# Side-chain changes in a minibinder against a VOC domain protein

The target was a VOC domain-containing protein from Alphaproteobacteria, possibly a single domain of a longer chain. Its binding site combined a methionine-rich set of strands, a loop bearing two aromatic residues, and one face of a helix.

Target sequence: MAKPTMIFVNLPVSNLAHATAFYEAIGATKNAQFSDHTASCMVISDTIHVMLLTHDKFREFTPKKIADTKTTSEVLICLSADSRDAVDGYVAKATGAGGSADPSPRQDYGFMYGRSFEDPDGHIWEVMWMDVEAAMKAQSAAATA

Starting binder: GELLFAVARRMRNGYTFFIFPYRDKDGNIRFAIIDVAVKGKTNKQVLLEAIRQWREYVKRVEQ

Predicted complex (target, then binder):
Amino acid sequence: MAKPTMIFVNLPVSNLAHATAFYEAIGATKNAQFSDHTASCMVISDTIHVMLLTHDKFREFTPKKIADTKTTSEVLICLSADSRDAVDGYVAKATGAGGSADPSPRQDYGFMYGRSFEDPDGHIWEVMWMDVEAAMKAQSAAATA
Amino acid sequence: GELLFAVARRMRNGYTFFIFPYRDKDGNIRFAIIDVAVKGKTNKQVLLEAIRQWREYVKRVEQ
């Protein structure tokens, strides 16, 4: 049986236009073909999609209550990034577009670096970078010293 | 095993929690979870210790 190759994360948002602009500001592209006044399909990469849904639309798909993500944690969603600068770039773009920086402490391990941000509704995103080759090489050198 | 990436989470109990996605000897994607005590270590030392433990774990499970 073939394994899944894509993820579609559905997020309820209080203001669709504001949330759409936020995700565009952090680098996602809106797929207009799969978007309307109730939903924005945001493409983060070929395999990673975020569906922003108005609360009314989200309620069509579930009998459960929508969590208040300004005051509760539901999930932490982590993305890889290509560089230390890309990690900082995500956070800077998020704060410039109505989000918040660093709900979790920054993590700097030299060859690995991570930060987090919140979207306007309080959904927490994490971004991590690792120089795997450099980290493995440094570990090997430390083991033989 | 081939290490692909890492996610780290600092815990309140004095440990850092690492998730290591890696490709095993059969080509399958696996995840290893490694905890490292932070006390007495720089952040770089914490990461390098986590990788050392991951290497030992993979040796054991891939024998």
């Amino acid at each position: 049986m073939a394994k899944p190759t894509m993820i579609f994360v559905n997020l309820p948002v209080s203001n669709l236009a504001h949330a759409t602009a936020f995700y565009e500001a952090i680098g996602a592209t809106k797929n207009a073909q799969f978007s309307d006044h109730t939903a924005s399909c945001m493409v983060i990469s070929d395999t990673i999609h975020v569906m922003l849904l108005t609360h009314d639309k989200f309620r069509e798909f579930t009998p459960k209550k929508i969590a208040d993500t300004k005051t509760t944690s539901e999930v932490l969603i982590c993305l890889s990034a290509d560089s230390r600068d890309a990690v900082d770039g995500y956070v800077a773009k998020a704060t410039g577009a109505g989000g918040s920086a660093d709900p979790s402490p920054r993590q700097d391990y030299g060859f690995m670096y991570g930060r987090s941000f919140e979207d306007p509704d309080g959904h927490i995103w994490e971004v991590m970078w690792m120089d795997v080759e450099a980290a493995m090489k440094a570990q090997s050198a430390a083991a033989t010293a | 095993g081939e290490l692909l990436f890492a996610v780290a989470r600092r815990m309140r109990n004095g440990y850092t929690f690492f998730i290591f996605p890696y490709r095993d000897k059969d080509g399958n994607i696996r995840f290893a979870i490694i905890d490292v005590a932070v006390k007495g270590k720089t952040n770089k030392q914490v990461l390098l210790e986590a990788i050392r433990q991951w290497r030992e774990y993979v040796k054991r499970v891939e024998q």

The binder had 63 residues, so every higher residue number below belongs to the target. Its opening loop and first strand lay across the target's strands, while its helix reached from Y109 and F111 in the target's loop to M136 and Q139 in the target's helix.

All structures and binding effects here came from computation rather than measurement. Each mutant was compared with its parent, the best design up to that point.

## V to L at position 7

Carrying V to L at position 7, the binder was essentially unchanged in predicted binding. Both side chains rested against the target's C78 from the first strand, so the extra carbon apparently fitted without adding anything useful. V7 stayed.

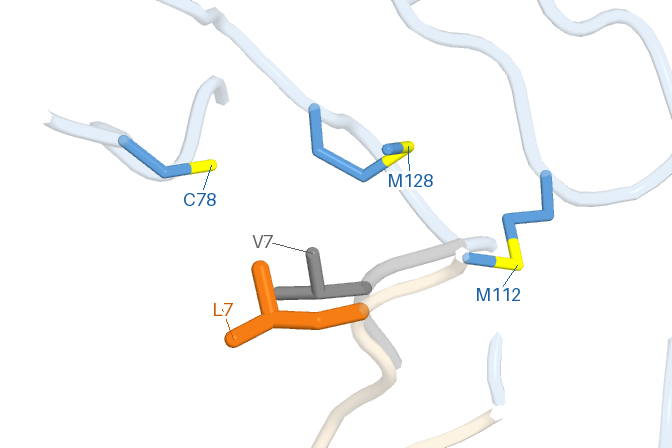
V to L at position 7, with the old side chain gray, the new one orange, and target residues C78, M112 and M128 blue. Each close-up shows one of several predicted models, with close polar atoms joined by dashes; the text goes by what most predictions agree on, which may be fewer bonds.

## R to P at position 10, K to Q at position 44

The mutant with R to P at position 10 and K to Q at position 44 was predicted to engage the target more strongly, and became the parent. R10 had hydrogen-bonded to the backbone of R106 and, through its own backbone, to Q107. Proline, which lacks a backbone NH, simply lay against Q107, while Q44 kept the lysine's contact with F111. A stiffer backbone or less positive charge may have helped, but neither change was tested alone.

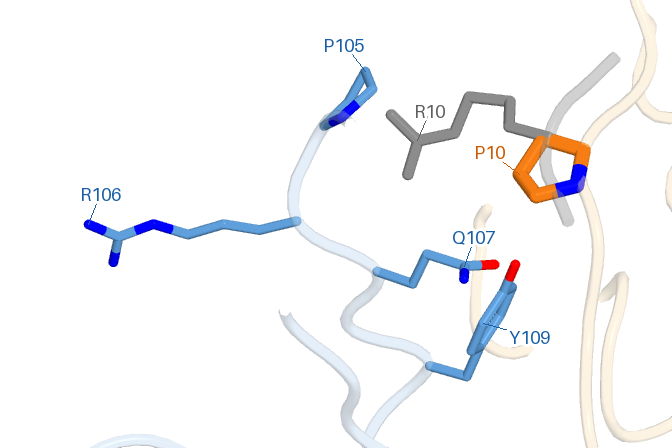
R to P at position 10, beside target P105, R106, Q107 and Y109.

## A to L at position 8, N to F at position 43

A to L at position 8 with N to F at position 43 was computed to be strongly affinity-reducing. In the parent, the backbone of A8 bonded to Q107, N43 bonded to the backbone of D108, and both touched Y109. The mutant could not be placed reliably on the target. One plausible cause was that a phenylalanine side chain cannot replace asparagine's hydrogen bond.

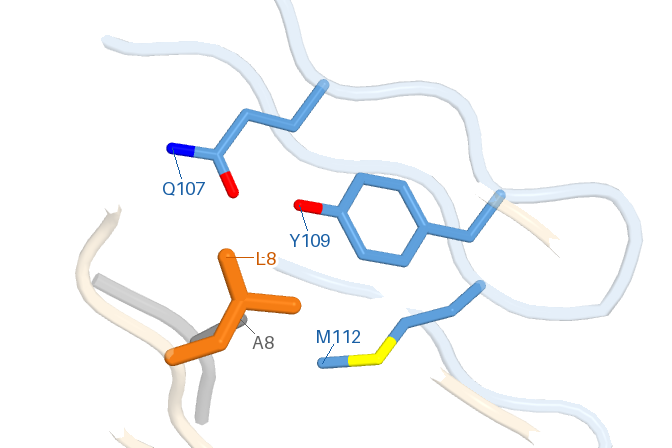
A to L at position 8, near target Q107, Y109 and M112.

## F to Y at position 5, Q to W at position 44

The mutant with F to Y at position 5 and Q to W at position 44 looked like a step backward in predicted binding. F5 had nestled among S80, M128, W129 and M130, and Q44 against F111. No dependable bound structure emerged, leaving both the added hydroxyl and the bulky indole as suspects.

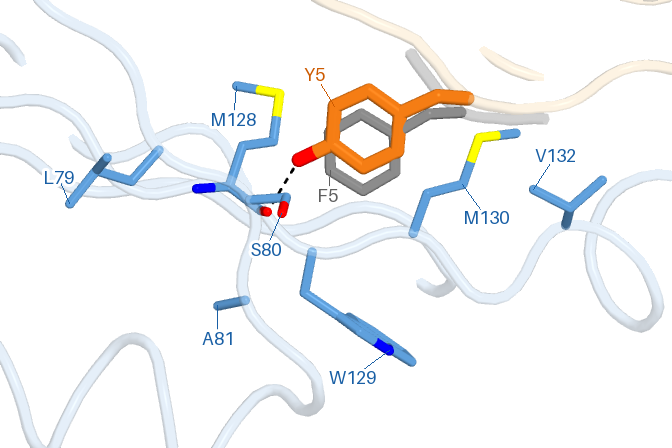
F to Y at position 5, among target S80, M128, W129 and M130.

## L to G at position 4, R to T at position 52

With L to G at position 4 and R to T at position 52, predicted binding moved sharply downward. L4 had only grazed V132, while R52 had leaned on Q139. The mutant's placement was uncertain. Glycine may have loosened the opening loop, or the beta-branched threonine may have unsettled the binder's helix.

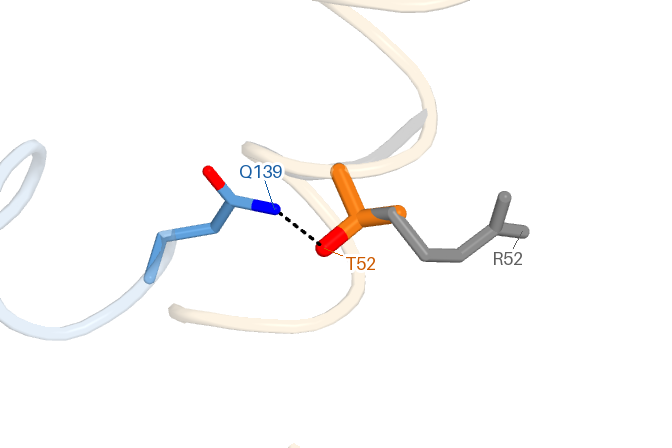
R to T at position 52, beside target Q139.

## A to I at position 8, R to Y at position 9

Carrying A to I at position 8 and R to Y at position 9, the binder was impaired in predicted binding. A8 had sat by Q107 and Y109, and R9 had touched L76 and formed a salt bridge with E126. The new contacts could not be read with confidence, but a neutral tyrosine could not have preserved that charge pair.

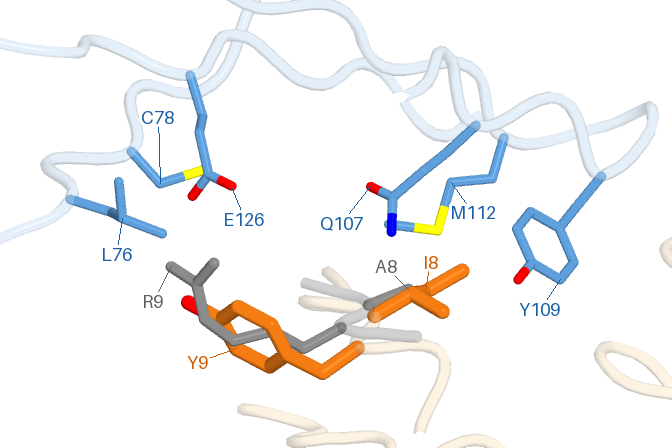
A to I at position 8 and R to Y at position 9, with target L76, Q107, Y109 and E126.

## A to R at position 6, L to H at position 48

The mutant with A to R at position 6 and L to H at position 48 was expected to engage the target far less strongly than the parent. A6 had faced M112 and M130, and L48 had met A138 and Q139. No clear binding arrangement remained. A long, charged arginine probably suited the two methionines poorly, though histidine could also have contributed.

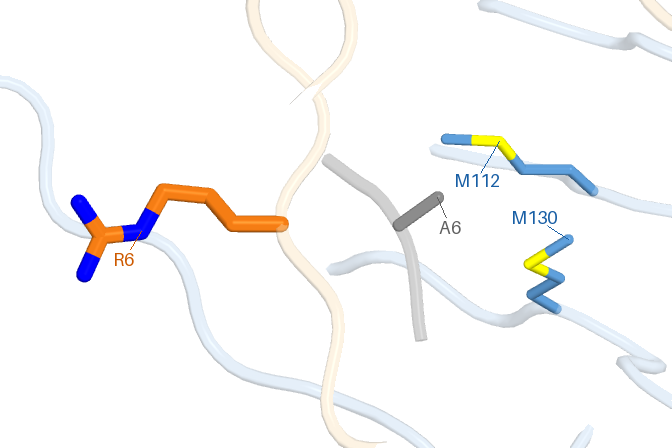
A to R at position 6, laid onto the parent's pose beside target M112 and M130.

## A to G at position 6, F to T at position 31

A to G at position 6 with F to T at position 31 was computed to be strongly affinity-enhancing, and both changes were carried forward. Where alanine had pressed on M112 and M130, glycine only brushed them and M128, and the binder's A8 and F18 gained contact with M112. Removing the methyl may have let the neighboring strands settle closer. Position 31, in the third strand, had no lasting target contact in either form, but could have acted through the binder's fold.

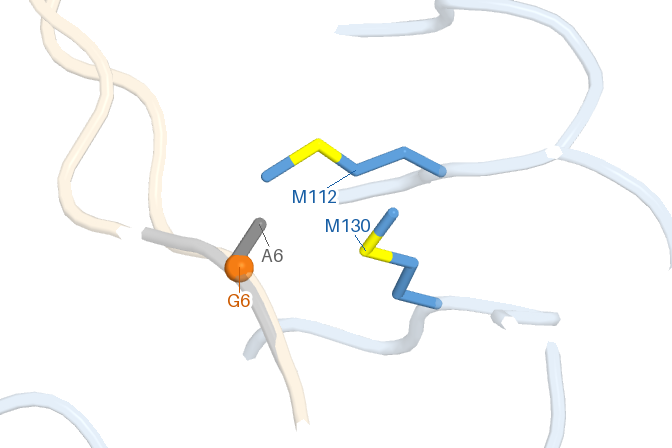
A to G at position 6, beside target M112 and M130.

## Q to K at position 44, I to L at position 51

Q to K at position 44 with I to L at position 51 looked like a wash in the predictions, and was not kept. L51 added M130 and M136 to isoleucine's contacts with A135 and Q139. However, K44 left F111 and only skimmed Y109, A8 lost M112, and R52 and R55 no longer packed against Q139. Gains and losses may have cancelled.

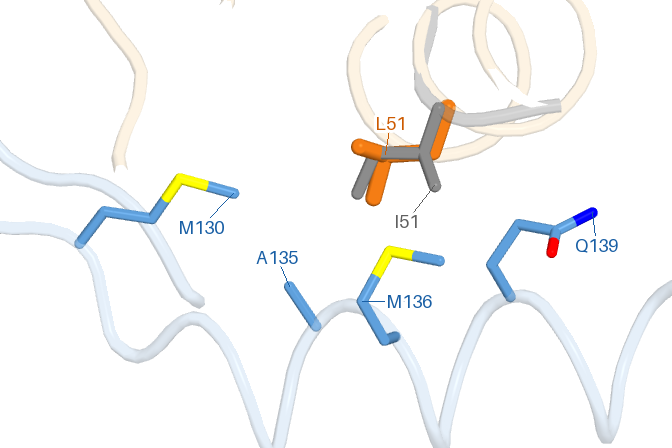
I to L at position 51, among target M130, A135, M136 and Q139.

## R to W at position 9, P to L at position 10

R to W at position 9 with P to L at position 10 sent predicted binding steeply downward. W9 touched and hydrogen-bonded to E126, but the salt bridge was gone. L10 traded proline's packing against Q107 for a backbone hydrogen bond. The new bonds apparently could not make up for the lost charge, the lost rigidity, or both.

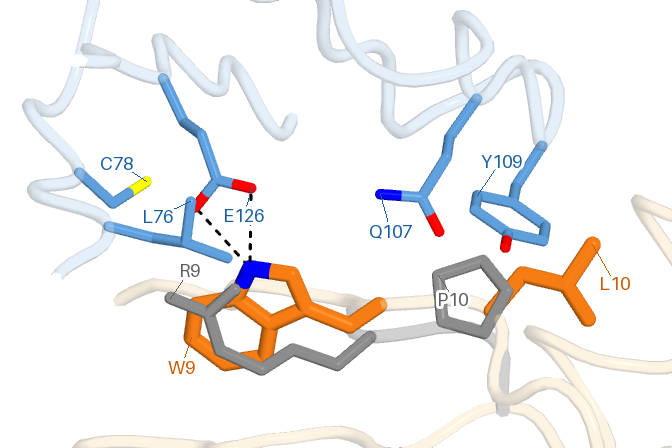
R to W at position 9 and P to L at position 10, with target L76, Q107 and E126.

## F to R at position 17

Carrying F to R at position 17, the binder improved in predicted binding and became the parent. Neither side chain on this second-strand position held a target contact. Its neighbor F18 gained Y109, while A8 lost M112. A small shift of the binder's sheet was possible, but the contacts did not clearly explain the gain.

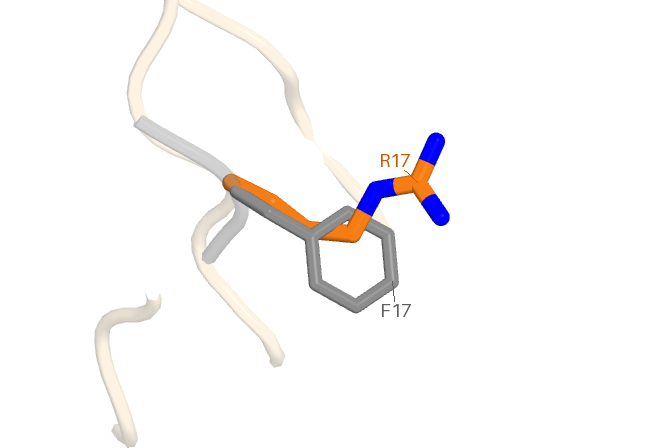
F to R at position 17, with no target residue near enough to draw.

## L to M at position 47, R to N at position 52

The mutant with L to M at position 47 and R to N at position 52 was modelled as engaging less strongly than the parent. M47 kept Y109, F111 and M112 and also reached A135, while N52 added a hydrogen bond to the existing Q139 contact. Meanwhile Q44 lost F111. That loss, or methionine's flexibility, may have outweighed the additions.

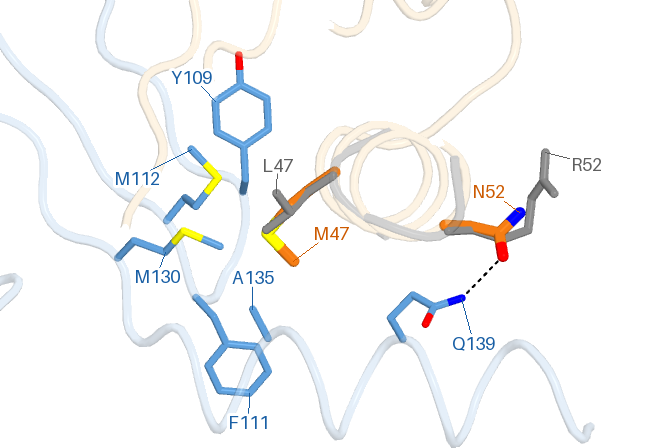
L to M at position 47 and R to N at position 52, with target Y109, F111, M112, A135 and Q139.

## A to S at position 8, F to I at position 20

A to S at position 8 with F to I at position 20 was predicted to reduce affinity. Serine kept alanine's contacts and added hydrogen bonds to Q107 and Y109, while isoleucine lost F20's faint touch on M130. Elsewhere, L3 gained M130 and I51 gained M136. The cost may have been hidden from these contacts, in stripping water from the hydroxyl or in poorer packing within the binder.

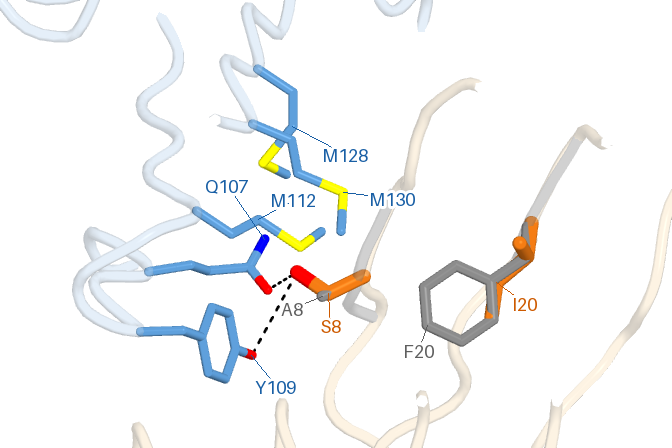
A to S at position 8 and F to I at position 20, with target Q107, Y109 and M130.

## F to I at position 5

F to I at position 5 looked like a setback for computed binding. Isoleucine retained S80 but lost M128, W129 and M130. Nearby, L3 lost M136 and V7 lost C78. This single change suggested that the broad ring both covered the target's strands and held its own neighbors in place.

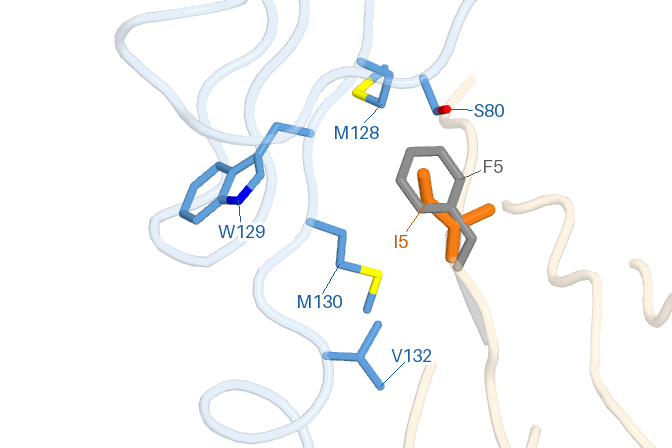
F to I at position 5, among target S80, M128, W129 and M130.

## A to L at position 8

A to L at position 8 moved predicted binding in neither direction, and A8 stayed. Leucine lost the backbone bond to Q107 but lay against Q107, Y109 and M112, while the binder's T16 and V46 gained contacts with Y109. This tolerance pointed toward F43 as the problem in the earlier pairing, although the parent had since changed.

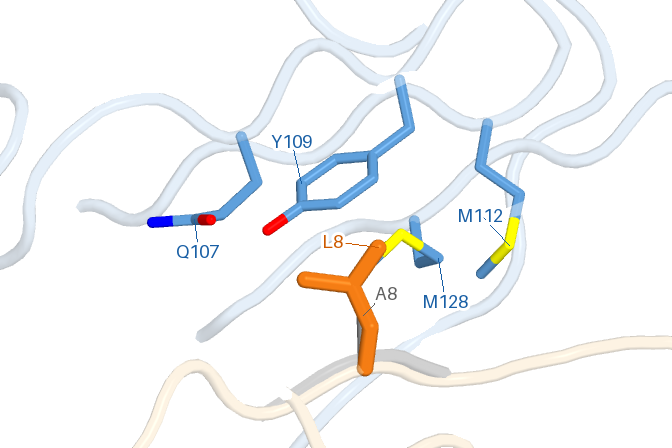
A to L at position 8, beside target Q107, Y109 and M112.

## L to N at position 3, Q to S at position 44

Carrying L to N at position 3 and Q to S at position 44, the binder was severely impaired in predicted binding. L3 had covered V132 and M136, and Q44 had reached F111. The mutant gave no trustworthy complex. Polar asparagine probably matched that greasy patch badly, and serine may have been too short.

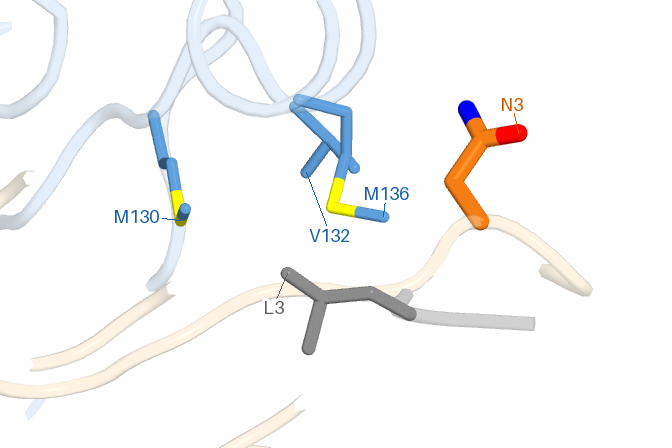
L to N at position 3, laid onto the parent's pose beside target M130, V132 and M136.

## F to V at position 18

The mutant with F to V at position 18 was predicted to engage less strongly than the parent. F18 had spanned Y109 and M112 from the second strand, whereas valine scarcely reached M112. The smaller side chain seemingly left this hydrophobic surface underfilled.

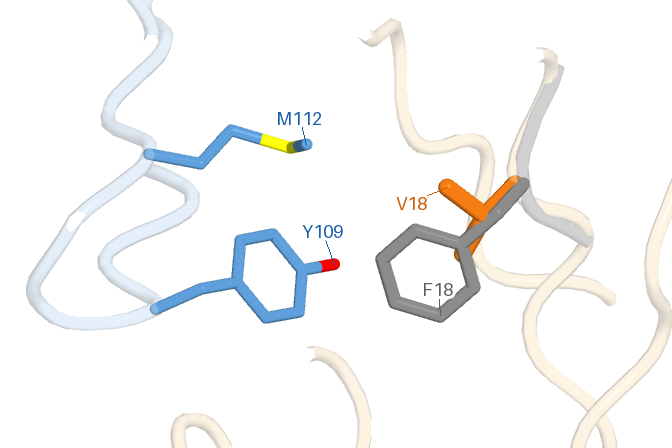
F to V at position 18, beside target Y109 and M112.

## Q to V at position 44, R to Q at position 55

With Q to V at position 44 and R to Q at position 55, predicted binding went downward. V44 only grazed Y109, G110 and F111, where glutamine had rested on F111. R55 had lain along M136 and Q139 and hydrogen-bonded to Q139 and S140, whereas Q55 kept only glancing contacts. Lost reach at either position could have been responsible.

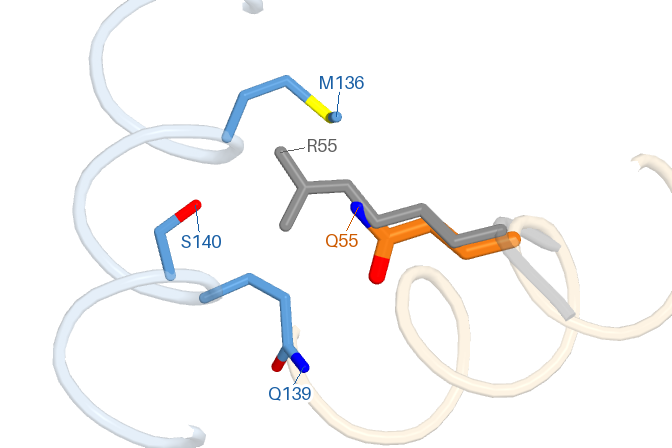
R to Q at position 55, with target M136, Q139 and S140.

## The final design and the target's preferences

Best design overall: GELLFGVARPMRNGYTRFIFPYRDKDGNIRTAIIDVAVKGKTNQQVLLEAIRQWREYVKRVEQ

It carried A to G at position 6, R to P at position 10, F to R at position 17, F to T at position 31 and K to Q at position 44. Its predicted binding was far better than the start's, and its interface was modelled with confidence.

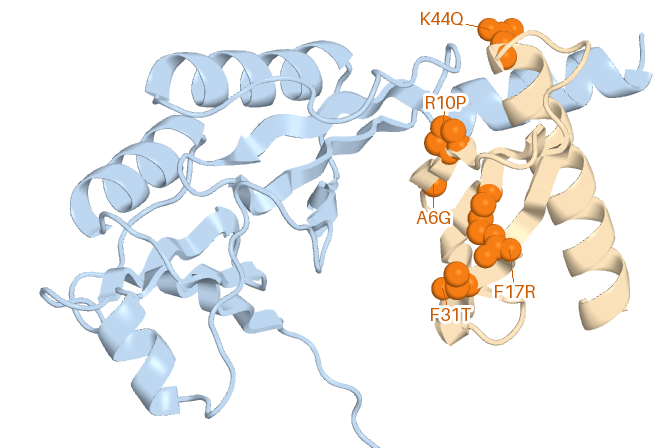
The final complex, with the target pale blue, the binder pale orange and the changed side chains as orange spheres.

The predictions favored a hydrophobic interface supported by a few polar links. The clearest evidence was for phenylalanine at binder position 5, over M128 to M130, and at position 18, against Y109 and M112. Smaller branched residues fared worse at both. Arginine was preferred to phenylalanine at position 17, away from the interface, while position 7 accepted valine or leucine and position 8 alanine or leucine.

Paired changes gave more tentative support to leucine at positions 3, 47 and 48, glycine at 6, proline at 10 and threonine at 31. They also favored R9 opposite E126, N43 bonding to the backbone of D108, a side chain at 44 that reached F111, and long arginines at 52 and 55 along the target's helix. The predictions argued against bulk or charge at position 6, polar replacements for the contacting leucines, and assuming that extra hydrogen bonds meant a better binder.